User: What is the target, and where is the site?

Model: It is a SAV-6107-like HEPN domain-containing protein from Gordonia, possibly just one domain of it. The site is mostly helical, with hydrophobic side chains set among charged ones.

User: Here is the target: MARSQASARSSESTRGVVDERVVLRSRELLERAEALFEDASAVEDDGAERFRLFYLAAIRASAAVLAVHEPPGPVRRRRDARDAWSRIKAVAPEAHDLAEYFGGLSVMRGHVEAGLVKTVDSTLCARVERRAMEFLDVADATLLMYEQGKMPDRRRSTGRSGGRQADLLVS

And the starting minibinder, of 81 residues: MTSSDQKAILQGYKLSNAANRFRNLGRTDEAAQEVLAQMRALRADLLDRIASSDPESAAYIQEPFDYFDENFQKLEAYLSS

Here is the predicted structure of the unmutated complex.
Amino acid sequence: MARSQASARSSESTRGVVDERVVLRSRELLERAEALFEDASAVEDDGAERFRLFYLAAIRASAAVLAVHEPPGPVRRRRDARDAWSRIKAVAPEAHDLAEYFGGLSVMRGHVEAGLVKTVDSTLCARVERRAMEFLDVADATLLMYEQGKMPDRRRSTGRSGGRQADLLVS
Amino acid sequence: MTSSDQKAILQGYKLSNAANRFRNLGRTDEAAQEVLAQMRALRADLLDRIASSDPESAAYIQEPFDYFDENFQKLEAYLSS
Repeated sequence: MARSQASARSSESTRGVVDERVVLRSRELLERAEALFEDASAVEDDGAERFRLFYLAAIRASAAVLAVHEPPGPVRRRRDARDAWSRIKAVAPEAHDLAEYFGGLSVMRGHVEAGLVKTVDSTLCARVERRAMEFLDVADATLLMYEQGKMPDRRRSTGRSGGRQADLLVS
Repeated sequence: MTSSDQKAILQGYKLSNAANRFRNLGRTDEAAQEVLAQMRALRADLLDRIASSDPESAAYIQEPFDYFDENFQKLEAYLSS
């Protein structure tokens, strides 16, 4: 019928390029992120601990996204000096704005981890909670796209269309 | 904010995640309709909690409610066509 490039999405579909090890690892990481989110949600009267756990959930969700986008092998944590947020921004446009958000809180996170901040404003906590859940949703959508073979090899399959990436999050 | 509020907020996030997953999978079956029904009931509950809480608690609940309501409307629109 119409040729494949006429399929409108500016992307090409490459069936069968799904590494089950990537699927298993990324799903495990997302499950851990979900568990951290639930743990954070159960914390009472301790905004710093809620902040800490929600931020950690986002880190785990980002790791799940990176597992899909970065090939397995020698380039893992060992050689990549960039933090997770910088890596996300480089390879995962669907999570770019979330990486900007959590990256902007890195100093605060460091202070909370060091015990230098004992309280976190409830408005900030509520916002971090929502942003962490958004990261979990983005991670799930990204993993679903990979699992369905809708992401070509580890090359960038779609342009950097912001709207296109948002559709991946939602659809 | 109460422990009960925290549980309702968490349920809202879980339903929103399920709703997004159904839309991402392209599903419109009975299970998706059940999620929409549960979201409708929880929406009423969350609105009541906002209306009946002190200003600080209401402001806290408002943030997750806005996220939840956004996802509720998306699922509703998705399933209503």

How are changes judged?

Model: Each mutant is built on the incumbent, the best design so far, and compared with it. All structures and outcomes are computed, with no experimental confirmation. Changes are always in the binder, whose first and third helices face the site.

User: What about tyrosine 13 to tryptophan? The tyrosine packs against target Phe37, Glu129, Arg130 and Met133.

Model: The mutant ranks far worse. The binder shifts, placing the tryptophan against target Ala141 and Met145, and binder Glu70 loses its salt bridge to Arg130. The larger ring probably fits the original spot poorly.

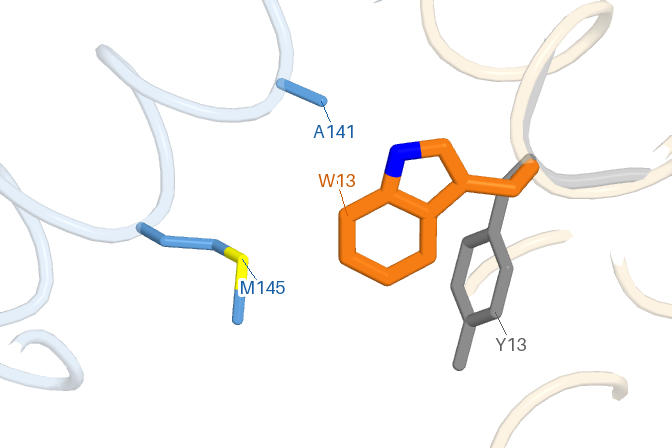
Tyrosine 13 to tryptophan near target Ala141 and Met145, with the old binder overlaid on the new pose, the old side chain gray, the new orange and target residues blue. Only one of the repeated predictions is pictured each time, with dashes for its possible hydrogen bonds; the text follows the consensus of the predictions, so the two can differ.

User: And asparagine 17 to lysine? The asparagine only grazes target Asp137.

Model: Predicted affinity falls sharply. The lysine pairs with target Glu34 and lies against Asp140, but binder Lys14 loses its salt bridge to Glu38, and binder Gln6 a backbone hydrogen bond. The new pairing seems to cost established ones.

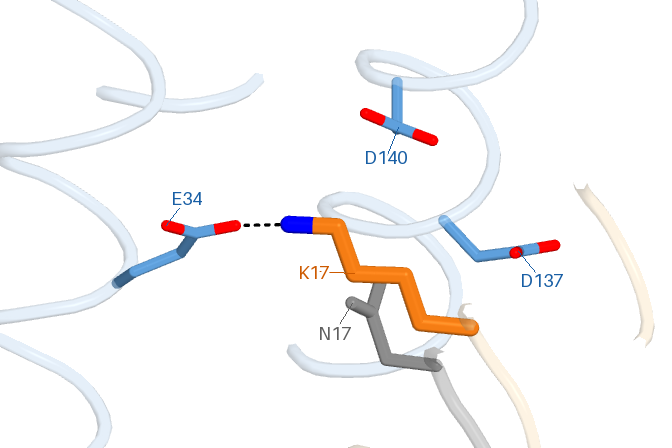
Asparagine 17 to lysine, with target Glu34, Asp137 and Asp140.

User: Tyrosine 60 hydrogen-bonds to target Arg50 and Glu129 and rests on Ser122, Cys125 and Ala126. What does tyrosine 60 to arginine do?

Model: It is predicted to impair binding severely. The arginine reaches the backbone of target Glu44 instead, close to the like charge of Arg50. Repulsion and the loss of the tyrosine's contacts are plausible causes.

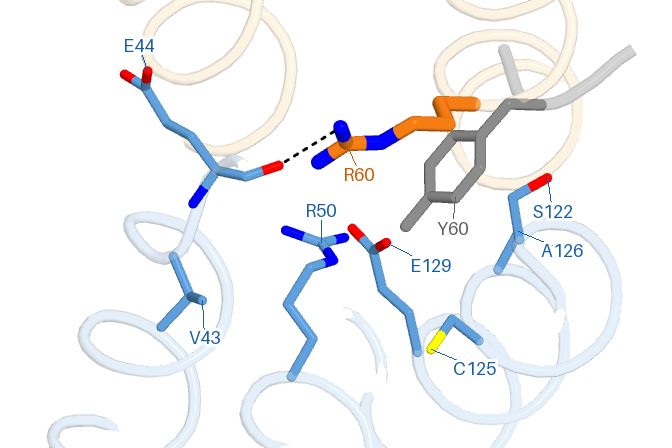
Tyrosine 60 to arginine, with target Glu44, Arg50 and Glu129.

User: Take asparagine 20 to arginine with aspartate 66 to asparagine. Asn20 hydrogen-bonds to target Asp137, while Asp66 just brushes Arg130.

Model: The pair ranks much worse. Arg20 forms salt bridges with target Asp137 and Asp140, and Asn66 has no lasting contact. The binder shifts, and its Leu10 and Lys14 leave Phe37 and Glu38. That displacement may explain the result, but neither change is isolated.

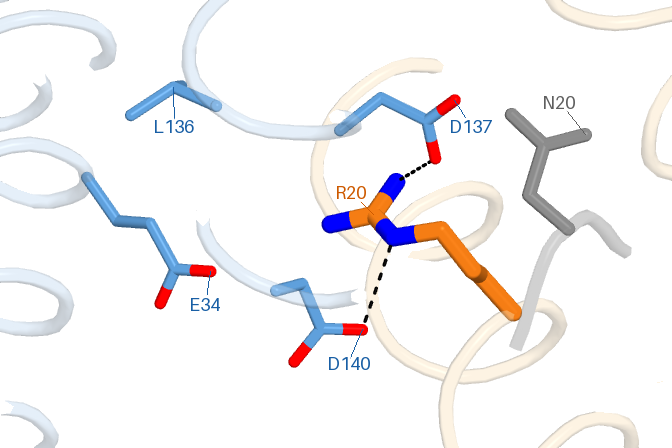
Asparagine 20 to arginine, with target Glu34, Asp137 and Asp140.

User: How about isoleucine 9 to lysine, where the isoleucine hardly meets target Glu129?

Model: Predicted affinity drops steeply. The lysine pairs with Glu129 but also approaches target Arg50, and binder Leu10 and Lys14 again lose Phe37 and Glu38. A positive charge probably sits uneasily beside that arginine.

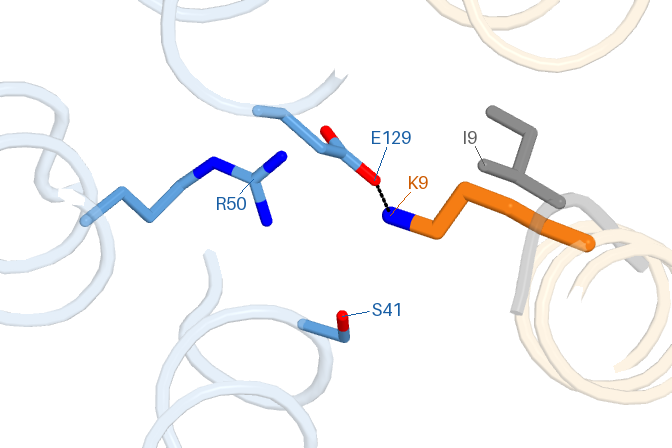
Isoleucine 9 to lysine, with target Ser41, Arg50 and Glu129.

User: And tyrosine 13 to isoleucine, at the ring lying against target Phe37 and Met133?

Model: This ranks far worse, and the prediction finds no reliable placement for the binder. With the tryptophan result, it suggests that tyrosine's shape matters beyond simple hydrophobicity.

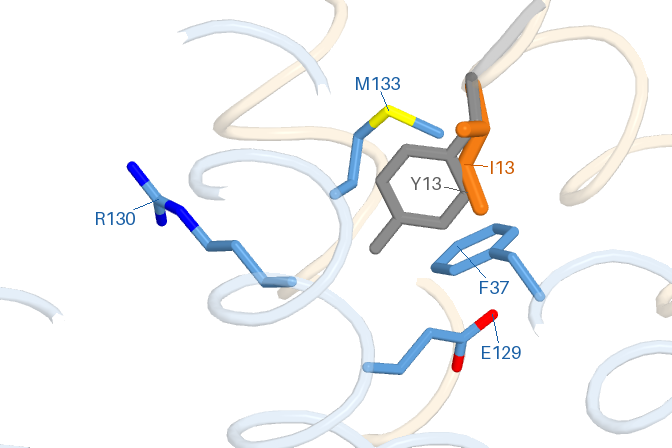
Tyrosine 13 to isoleucine, overlaid on the earlier pose, with target Phe37, Glu129, Arg130 and Met133.

User: What of asparagine 20 to serine with glutamate 56 to lysine? Asn20 packs against and hydrogen-bonds to target Asp137, and Glu56 skims Ser122.

Model: Together they are predicted to improve binding, and this mutant becomes the incumbent. Serine keeps the hydrogen bond with less bulk, while lysine still only skims Ser122. The contacts do not explain the gain, and neither change can be credited alone.

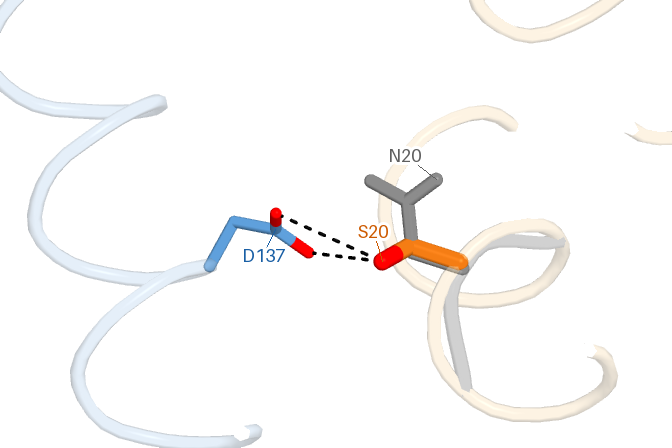
Asparagine 20 to serine, with target Asp137.

User: Tyrosine 67 lies against target Arg130, Met133 and Glu134. How does tyrosine 67 to phenylalanine fare?

Model: Much worse than the new incumbent in the ranking, with no dependable pose. Only a hydroxyl is removed, so it may suit these charged surroundings, though the modelled packing does not show why.

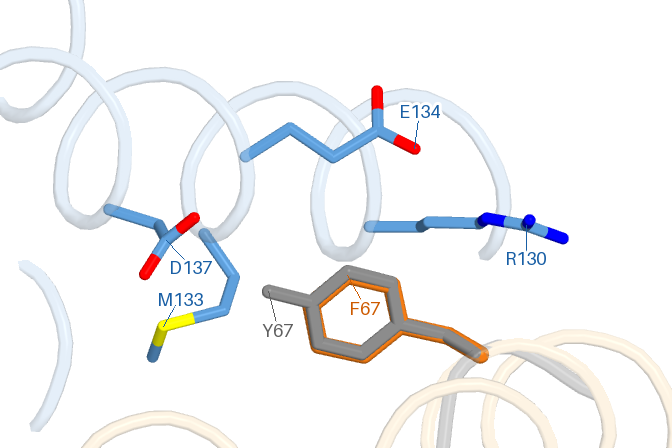
Tyrosine 67 to phenylalanine, overlaid on the earlier pose, with target Arg130, Met133 and Glu134.

User: Consider tyrosine 60 to phenylalanine with glutamate 70 to tryptophan. Tyr60 hydrogen-bonds to target Arg50 and Glu129, and Glu70 pairs with Arg130.

Model: Predicted affinity falls a long way, and the binder's position becomes uncertain. Both the hydroxyl and the negative charge behind those contacts are gone, so either loss could be responsible.

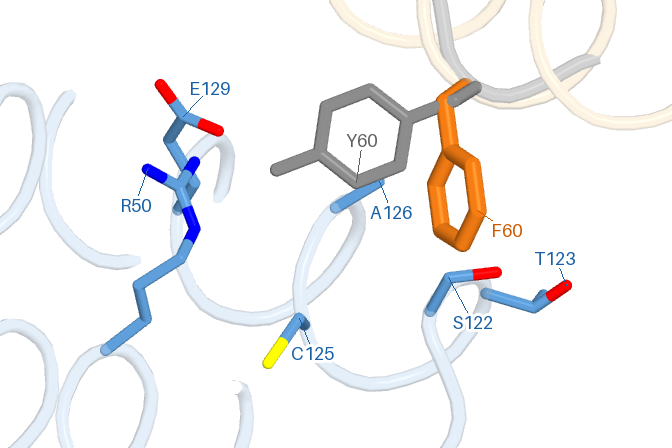
Tyrosine 60 to phenylalanine, overlaid on the earlier pose, with target Arg50, Ala126 and Glu129.

User: And tyrosine 13 to isoleucine with tyrosine 67 to glutamine? Both rings touch target Arg130 and Met133.

Model: The combination ranks far worse and yields no trustworthy pose. Isoleucine 13 does that alone on the starting design, so little can be inferred about the glutamine.

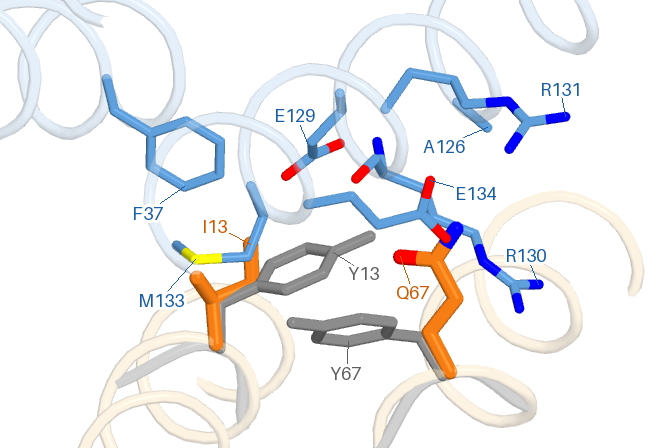
Tyrosine 13 to isoleucine and tyrosine 67 to glutamine, overlaid on the earlier pose, with target Phe37, Arg130, Met133 and Glu134.

User: What about leucine 10 to tyrosine with lysine 14 to asparagine? Leu10 nestles against target Phe37, Glu38 and Ser41, and Lys14 pairs with Glu38.

Model: They are predicted to impair binding heavily. Tyr10 retains only Glu38, and Asn14 holds no steady contact. Lost hydrophobic packing and a lost salt bridge may both contribute.

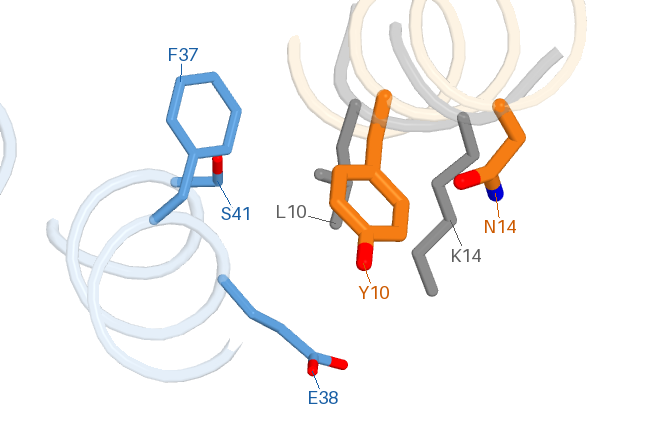
Leucine 10 to tyrosine and lysine 14 to asparagine, with target Phe37, Glu38 and Ser41.

User: Glutamate 63 rests on target Ala126 and forms salt bridges with Arg127 and Arg130. What follows from glutamate 63 to tyrosine?

Model: A large fall in predicted affinity. Tyrosine touches the same residues but cannot form salt bridges, and binder Glu70 also loses its pairing with Arg130. These arginines appear to need a negative partner.

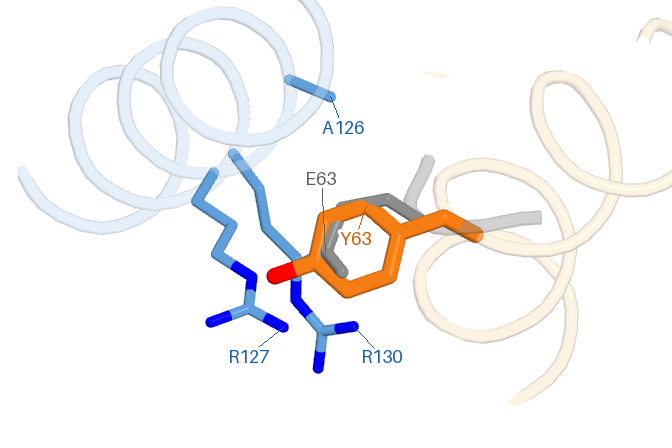
Glutamate 63 to tyrosine, with target Ala126, Arg127 and Arg130.

User: And leucine 10 to isoleucine, against target Phe37, Glu38 and Ser41?

Model: The mutant ranks much worse. Like tyrosine here, isoleucine keeps only Glu38. Binder Ser3 and Gln6 also lose their hydrogen bonds to target Glu44 and the backbone of Ser41 and Val43. Leucine's particular shape probably seats this end of the helix.

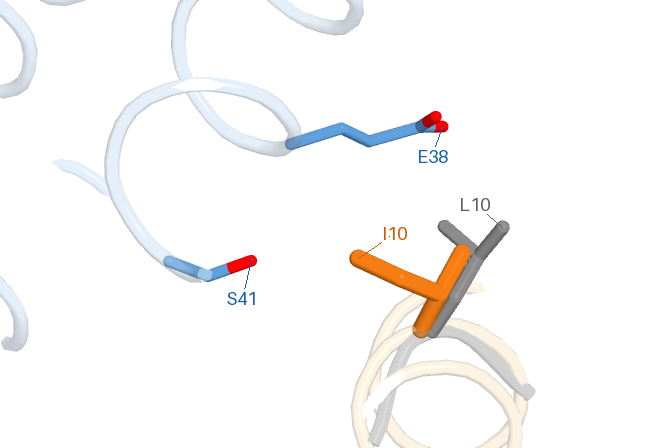
Leucine 10 to isoleucine, with the old binder overlaid on the new pose, beside target Glu38 and Ser41.

User: Take tyrosine 13 to tryptophan with arginine 21 to serine. Tyr13 sits against target Phe37 and Met133, while Arg21 pairs with Asp140 and touches Leu144, near the like-charged Arg27.

Model: Predicted affinity falls greatly, and no convincing pose emerges. Tryptophan alone ranks far worse on the starting design, so the serine's effect remains unknown.

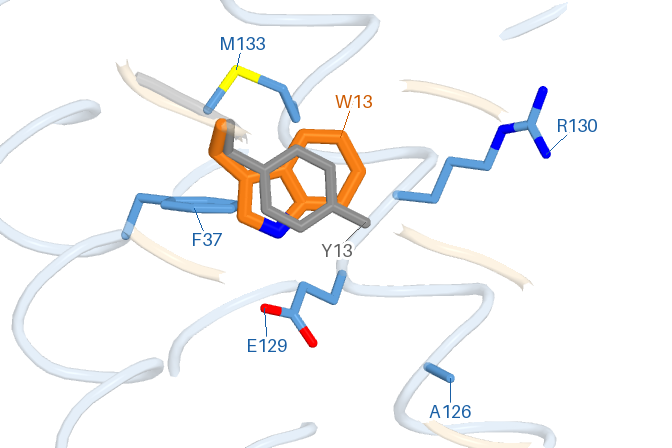
Tyrosine 13 to tryptophan, overlaid on the earlier pose, with target Phe37, Glu129, Arg130 and Met133.

User: How about asparagine 24 to arginine? The asparagine lightly brushes target Ala141 and Leu144.

Model: It ranks better and becomes the incumbent. Arginine forms salt bridges with target Asp137 and Asp140 and packs against Ala141, although binder Ser20 loses its hydrogen bond and binder Leu25 leaves Leu144. Arg20 reaches the same aspartates in a displaced binder, so position 24 probably offers a better approach.

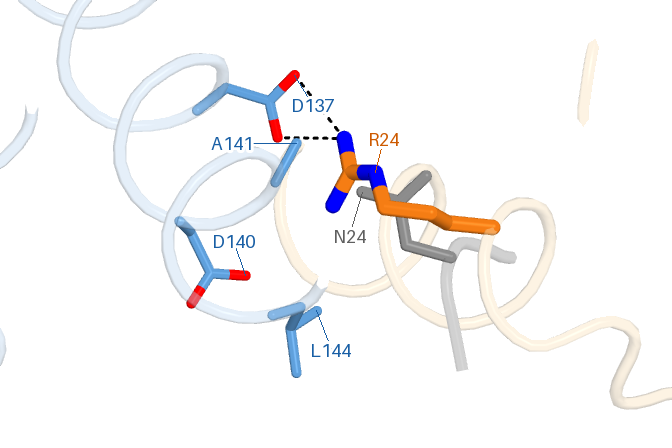
Asparagine 24 to arginine, with target Asp137, Asp140, Ala141 and Leu144.

User: Which design is best overall?

Model: The one carrying asparagine 20 to serine, glutamate 56 to lysine and asparagine 24 to arginine. It ranks better than the start, with a confidently predicted interface.

Its sequence is: MTSSDQKAILQGYKLSNAASRFRRLGRTDEAAQEVLAQMRALRADLLDRIASSDPKSAAYIQEPFDYFDENFQKLEAYLSS

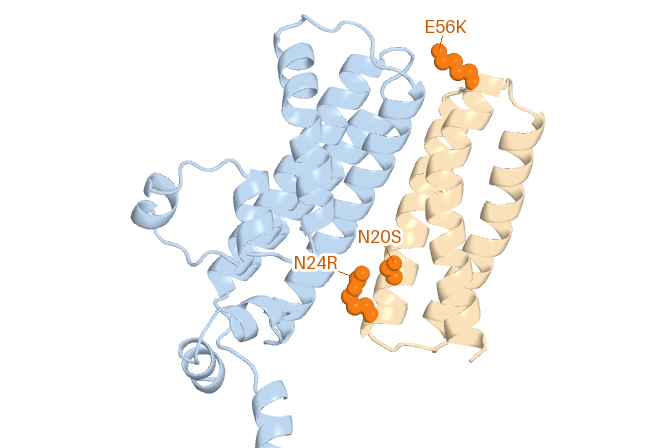
The final complex, with the target pale blue, the binder pale orange and the changed side chains as orange spheres.

User: So what does this target want from a binder?

Model: The predictions favor binder tyrosines at 13 and 67 around target Met133, another at 60 bonding to Arg50 and Glu129, and leucine at 10 against Phe37. Binder Gln6 holds the target backbone at Ser41 and Val43.

They also favor matched charges: binder glutamates at 63 and 70 facing the target's Arg127 and Arg130 patch, lysine at 14 facing Glu38, and arginines at 21 and 24 facing the Asp137 and Asp140 patch.

They disfavor replacing the tyrosines or leucine, even with close relatives, removing the charge at 63, and putting positive residues near target Arg50. A new salt bridge, as from binder lysine at 9 or 17, is not expected to help when established contacts give way.